# Mutations of a minibinder against a Capnocytophaga lipocalin-like protein

The starting design is a 63-residue minibinder against a lipocalin-like domain-containing protein from Capnocytophaga. Its first helix lies against a target strand, its own short strand pairs with that same strand, and the intervening loop and second helix reach across the neighbouring sheet. All structures and outcomes here are computed, not measured.

Target: MKYISLFFISVFVGITTSCKQEITKQELSALNGYWEIEKVTTAEGQVKEYKINTTVDYIQLEENEKGFRKKVYPNLNGRYQTSDNAEFFTLKKNTDTQWEIIYQTNENTWTEILTSINANHFQVLNQAGVTYHYKRWQSFDLQQ

Starting design: NDEDIEILLKIILIYFDKYRREKYGANPFGHEGDFEGSYTEEEVEELKKILREFLKRLSEEEQ

Predicted complex (target, then binder):
């Protein structure tokens, strides 16, 4: 039992930087699907983490960078009850090369900045400086 | 165990929130504010304590 593993310890350190890359148009397709709120970070840096969600967001991105988002309420029988209302949105790249999600309802229009997205997570920043962290939702299964 | 209690709690909350939506309506635009149907870690831990106490009382009443 010798210390060959000590050689590998020196390799683990150089991690600091994320190269903040622009989100590509191709990466936007990851928005499709079912999402649940994981965490909210306020403008002051306070964090609220969520552990149980009975409400899920469904996002469908369509052609021409338009789509909709609606609430879905999972049932115990593996089915979903959907809300009657959808929030329609347009994705638009702003002059700072950030993707904006511009929501339009009958009564309101508002914008969030898509700050991060991958297969399992996305983040948006609203005008009040609040960051919403979503994780991809996995269906409830009583059969565990 | 703790995992089983949390699963039971999730089931209870699914049913409770379904009843609440049917009786009082739902807010379809909650992603920008308070998250109806979303429970923080602190809320879940408190609810788990209450549920454990309730189950303990039920088992004692059967004896």

Binder residues L9, K10, L13, Y39 and V44 gather around target I52, while binder F35 rests on target I37, V40, Y50 and Y132. Below, residues belong to the binder unless labelled as the target's. Each design is made from and compared with the working design, the best so far, initially the starting design.

1. G37K is predicted to impair binding. In the second helix, K37 keeps the backbone hydrogen bonds to target T54, but its side chain adds no contact. E32 gains a salt bridge to target K71, so the contacts do not explain the decline.

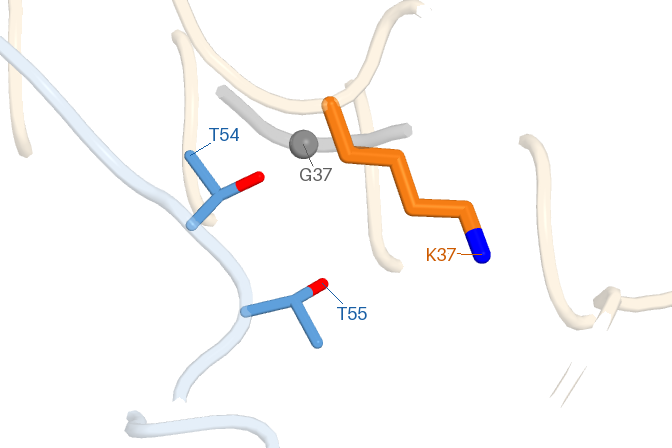
G37K beside target T54 and T55, with the old side chain gray, the new one orange and target residues blue. Dashes in these pictures mark polar contacts in a single prediction; some don't hold up in repeat predictions, and the text doesn't count them.

2. E6T/L13T/R21V is far inferior by the score and yields no reliable pose. These first-helix positions previously supply a salt bridge to target K51 and packing against target I52 and Y73. Shorter, β-branched side chains may lose that reach and destabilize the helix, but their effects cannot be separated.

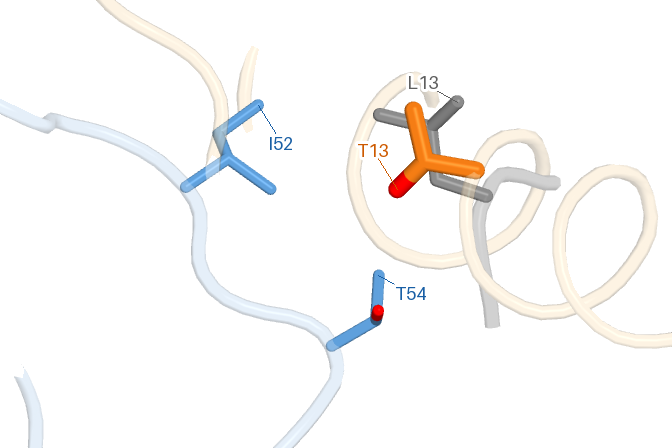
L13T with target I52 and T54.

3. With L9E/H31W/V44Y, the modelled interaction gets much weaker, and the binder cannot be placed with confidence. In the working design, L9 and V44 flank target I52 and H31 meets target W110. A charge beside the hydrophobic cluster, or crowding by the larger rings, could be responsible.

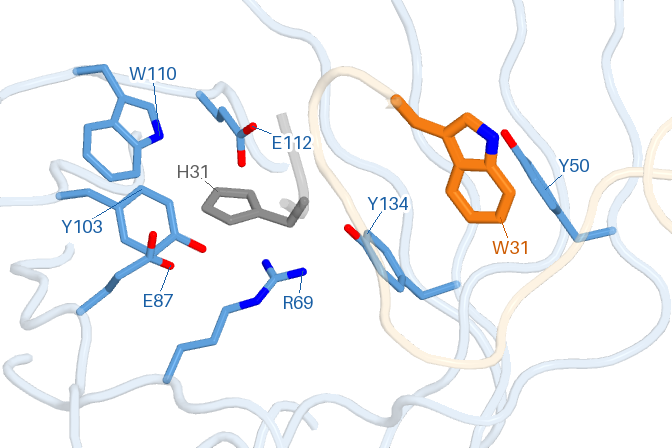
H31W, laid onto the earlier design's pose, with target W110, E112 and Y134 among the residues drawn.

4. D17Q is predicted to be deleterious. Glutamine still touches target T54 from the first helix but loses aspartate's hydrogen bond, and E6 stops packing against target K51. The short carboxylate probably suits this threonine better than a longer amide.

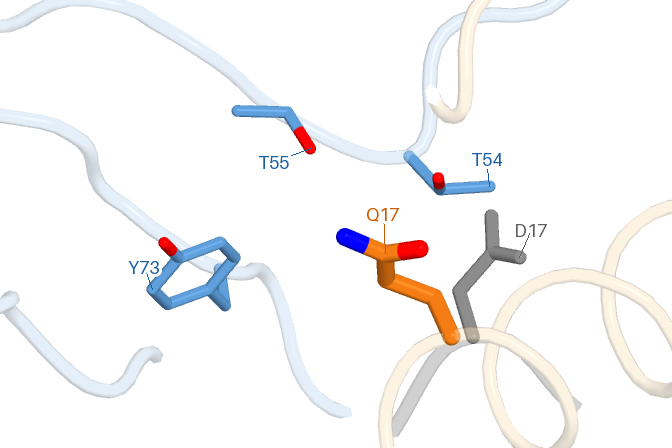
D17Q with target T54, T55 and Y73.

5. F35L/G37A/E41V is predicted to improve binding and becomes the working design. L35 retains target I37, V40 and Y50 while giving up target Y132. A37 adds packing against target T54 and T55. V41, in the third helix, keeps the backbone hydrogen bond to target E49 without placing a negative charge beside it. Elsewhere, N27 reaches target K71, and D34 pairs with target R69 while approaching target D57. Closer packing and less repulsion at position 41 are plausible causes, though no mutation is isolated.

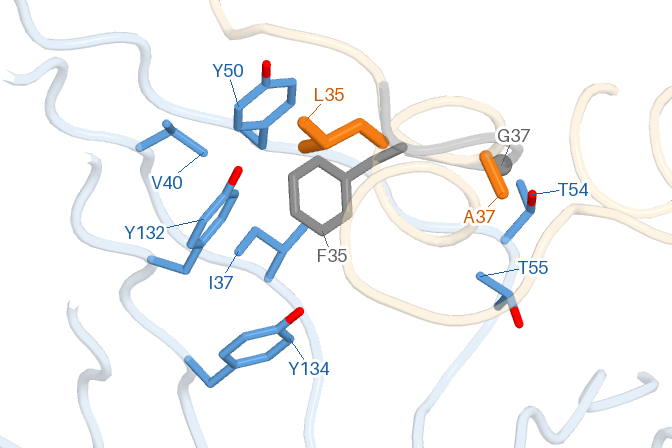
G37A and F35L with target I37, V40, Y50, T54 and T55.

6. K10F/N27K/Y39D is predicted to impair binding severely, leaving the pose uncertain. Beforehand, K10 and Y39 cover target I52, and loop residue N27 touches target K71. An aspartate against a hydrophobic side chain and a lysine beside another lysine are both possible liabilities.

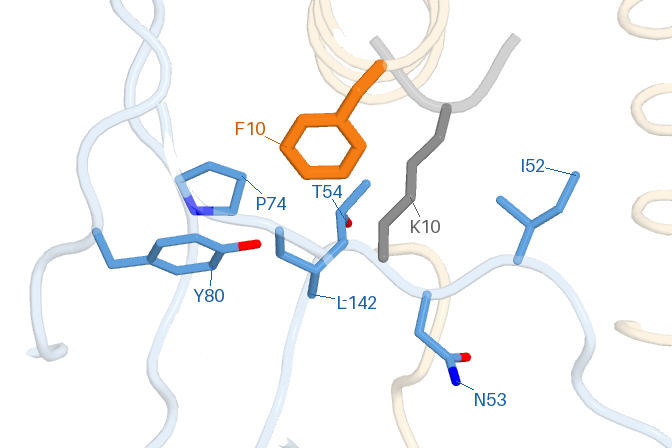
K10F with target I52, N53, T54 and nearby residues.

7. E6K is inferior by the score. Lysine lies against target K51 and I52 but cannot form glutamate's salt bridge to the former. Charge pairing appears to matter more here than added packing.

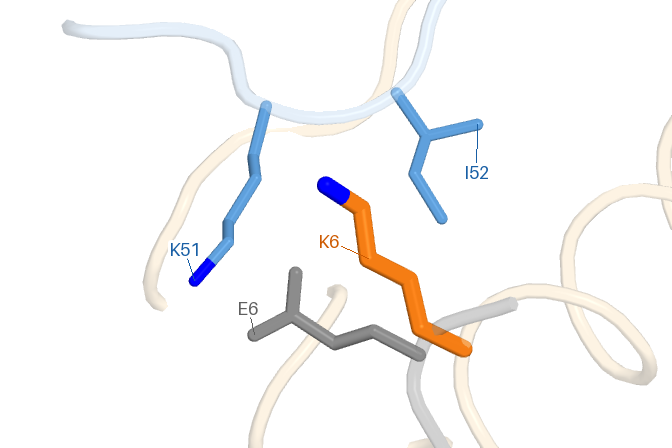
E6K with target K51 and I52.

8. With D34N, the modelled interaction gets stronger, and the mutation is carried forward. In the second helix, aspartate forms salt bridges to target R69 and K71 but sits near the acidic target D57. Asparagine hydrogen-bonds to target D57 and K71 and keeps the bond to target Y134. A neutral amide, able to both donate and accept hydrogen bonds, seems to suit this site of mixed charge.

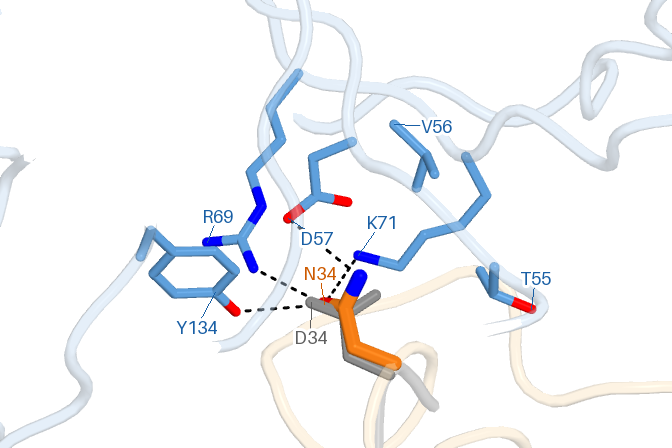
D34N with target D57, R69, K71 and Y134.

9. L8I/F29N/N34D is predicted to be deleterious. Position 8 has no stable target contact either way. In the loop, N29 keeps target E87 but loses phenylalanine's contacts with target N85 and T105. N34D undoes the preceding gain, returning a negative charge beside target D57, so it probably contributes.

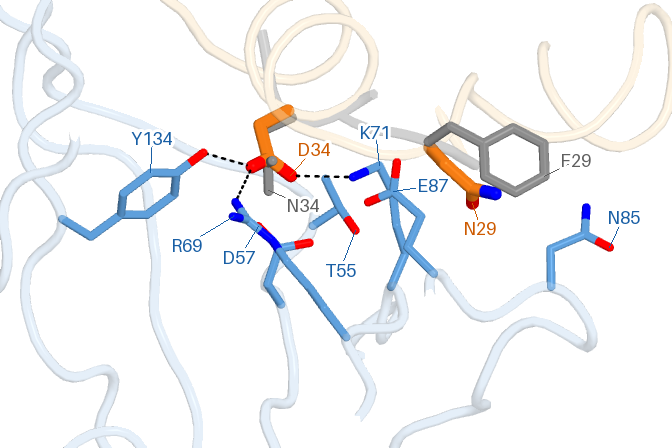
N34D and F29N with target D57, R69, K71, N85 and E87.

10. E6R/E32K/A37I makes the modelled interaction much weaker. R6 loses the salt bridge and only grazes target K51 and I52, echoing the charge reversal in design 7. Position 32 holds no lasting contact before or after. I37 keeps its backbone bonds but shifts its packing from target T54 to target T55, perhaps for lack of room.

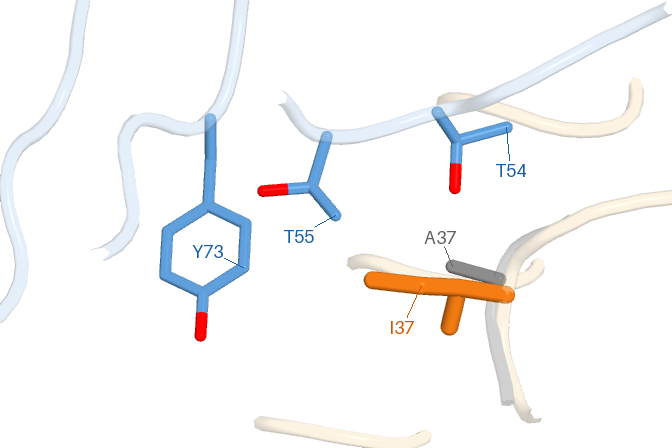
A37I with target T54, T55 and Y73.

11. I14M/H31M/V41D is far inferior by the score. M14 keeps its contacts and adds target N75. M31, however, disengages, whereas histidine hydrogen-bonds to target E112 and Y134 and lies against target Y132. D41 puts an acid back beside target E49. Either of these last two changes could be costly.

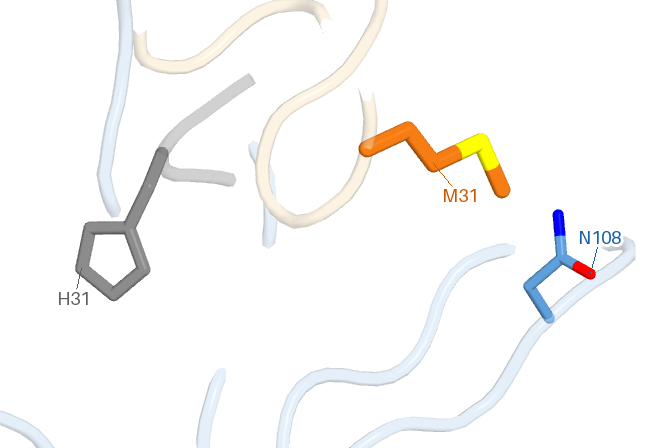
H31M near target N108, with the old binder laid onto the new pose.

12. I7N is predicted to impair binding. Neither residue contacts the target consistently, yet packing is lost between P28 and target N85 and between N34 and target K71. The effect may be indirect, since asparagine is a poor helix former.

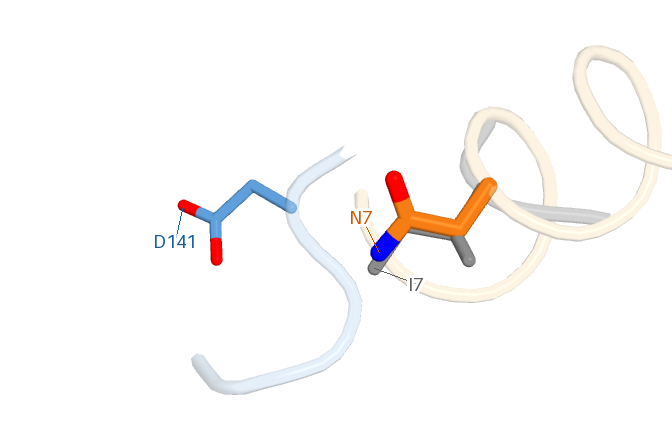
I7N with target D141.

13. Y19W is inferior by the score. Neither ring engages the target from this first-helix position. N34 loses its hydrogen bond to target K71, but the contacts do not show why.

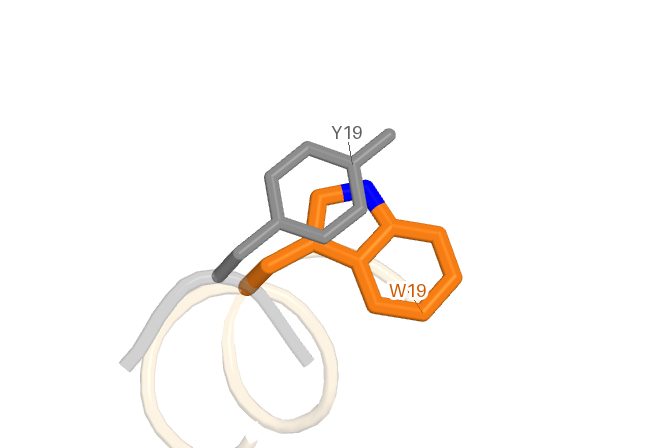
Y19W, with no target residue close enough to draw.

14. I11A/K49P/F54V is predicted to be neutral, and the working design is unchanged. I11 rests on target L76, whereas A11 only brushes target L76 and F140. Positions 49 and 54, in the third helix, make no regular target contact. The I11 contact may be dispensable, although opposing effects could cancel.

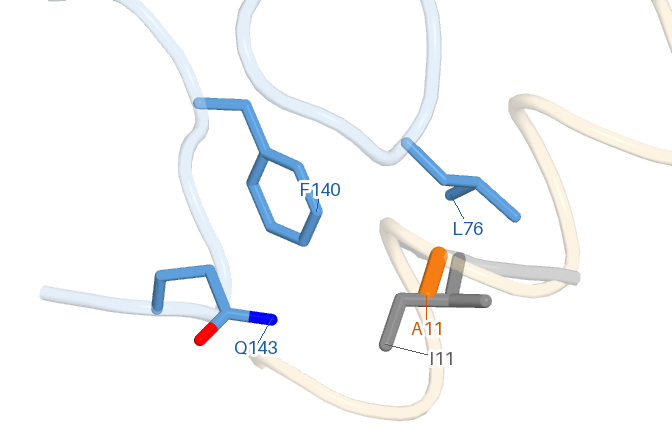
I11A with target L76, F140 and Q143.

15. With K10R/I14A/A37V, the modelled interaction gets weaker. R10 adds a hydrogen bond to the backbone of target K51, but A14 loses target L76 and scarcely reaches target T54. V37 also gives up packing and one hydrogen bond to that threonine. A looser fit around it may outweigh the new bond.

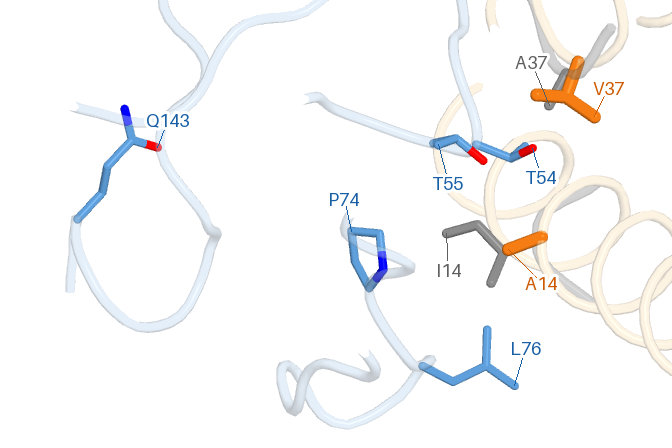
A37V and I14A with target T54, T55, P74 and L76.

16. E60G is predicted to be deleterious. This position, late in the third helix, has no persistent target contact in either form. P28 and N34 lose packing against target N85 and K71, respectively. Glycine may loosen the helix, but no direct contact accounts for the result.

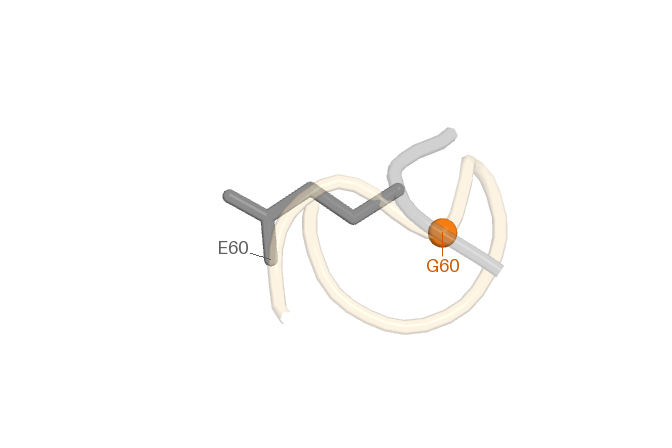
E60G, with the old binder laid onto the new pose and no target residue near enough to draw.

17. L35D is predicted to impair binding. Aspartate abandons leucine's contacts with target I37, V40 and Y50, and neighbouring N34 loses its hydrogen bonds to target D57 and K71. The hydrophobic patch probably rejects the charge, disturbing the adjacent polar site as well.

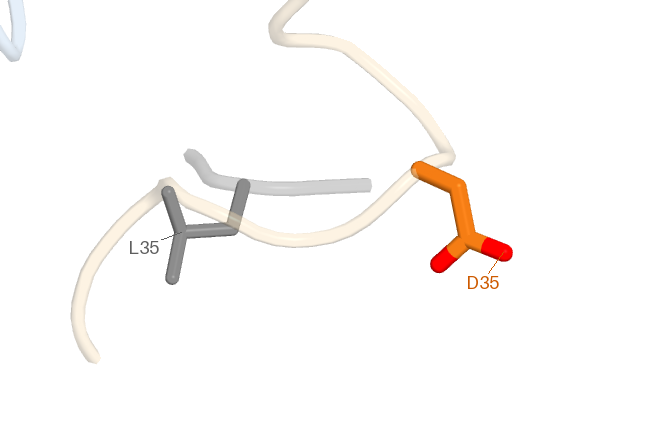
L35D, with the old binder laid onto the new pose and no target residue within drawing range.

18. Y15M/R21V/S38N is predicted to be strongly deleterious. M15 still meets target L76, and N38 preserves serine's contacts with target Y50 and N53. V21 no longer reaches target Y73, and N34 loses its bonds to target D57 and K71. R21V also appears in design 2, which makes it a suspect, but it is never tested alone.

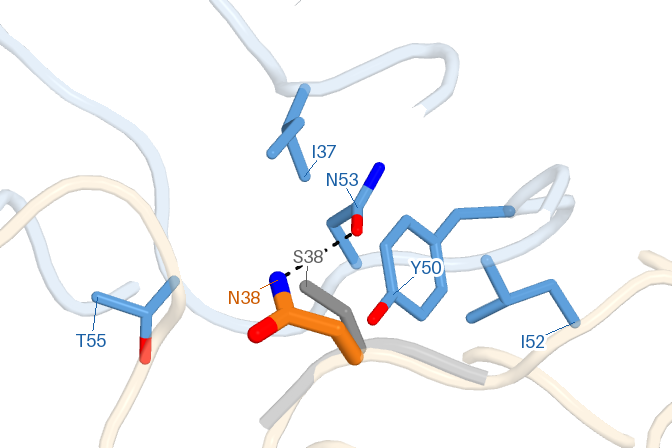
S38N with target Y50, N53 and surrounding residues.

19. L13P/P28M/Y39H is far inferior by the score. P13 and H39 retain their predecessors' contacts, and M28 adds target S83. However, L9 and K10 leave target I52, and E6 loses its salt bridge to target K51. This pattern suggests that proline distorts the first helix, though the other mutations may contribute.

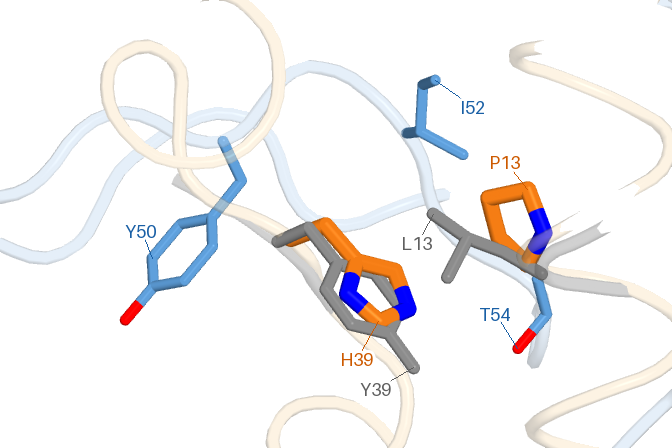
Y39H and L13P with target Y50, I52 and T54.

The best design overall is design 8, which carries D34N/F35L/G37A/E41V. It is far superior to the starting design by the score, and its interface is predicted with confidence.

Final design: NDEDIEILLKIILIYFDKYRREKYGANPFGHEGNLEASYTVEEVEELKKILREFLKRLSEEEQ

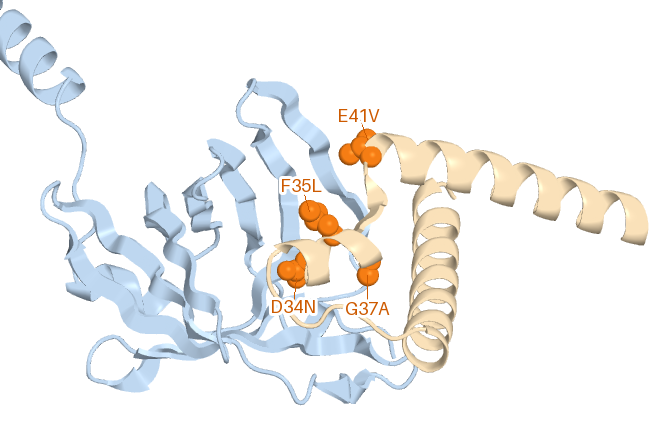
The whole final complex, with the target pale blue, the binder pale orange and side chains that differ from the start as orange spheres.

The predictions favor a binder that follows target E49 to T54 with backbone hydrogen bonds from positions 37, 39 and 41, and encloses target I52 with L9, K10, L13, Y39 and V44. Single mutations support an acid at position 6 for target K51, aspartate at 17 for target T54, a neutral amide at 34 between target D57 and K71, and a hydrophobic residue at 35 for target I37, V40 and Y50.

Combined mutations point less firmly to alanine at 37, an uncharged residue at 41, histidine at 31 for target E112 and Y134, and side chains large enough to reach the target at 14, 21 and 29. The predictions disfavor positive charge at 6, acids at 34, 35 and probably 41, and side chains larger than alanine at 37. They also suggest keeping poor helix formers out of the first helix, and caution that positions without target contacts, such as 7, 19 and 60, can still affect modelled binding.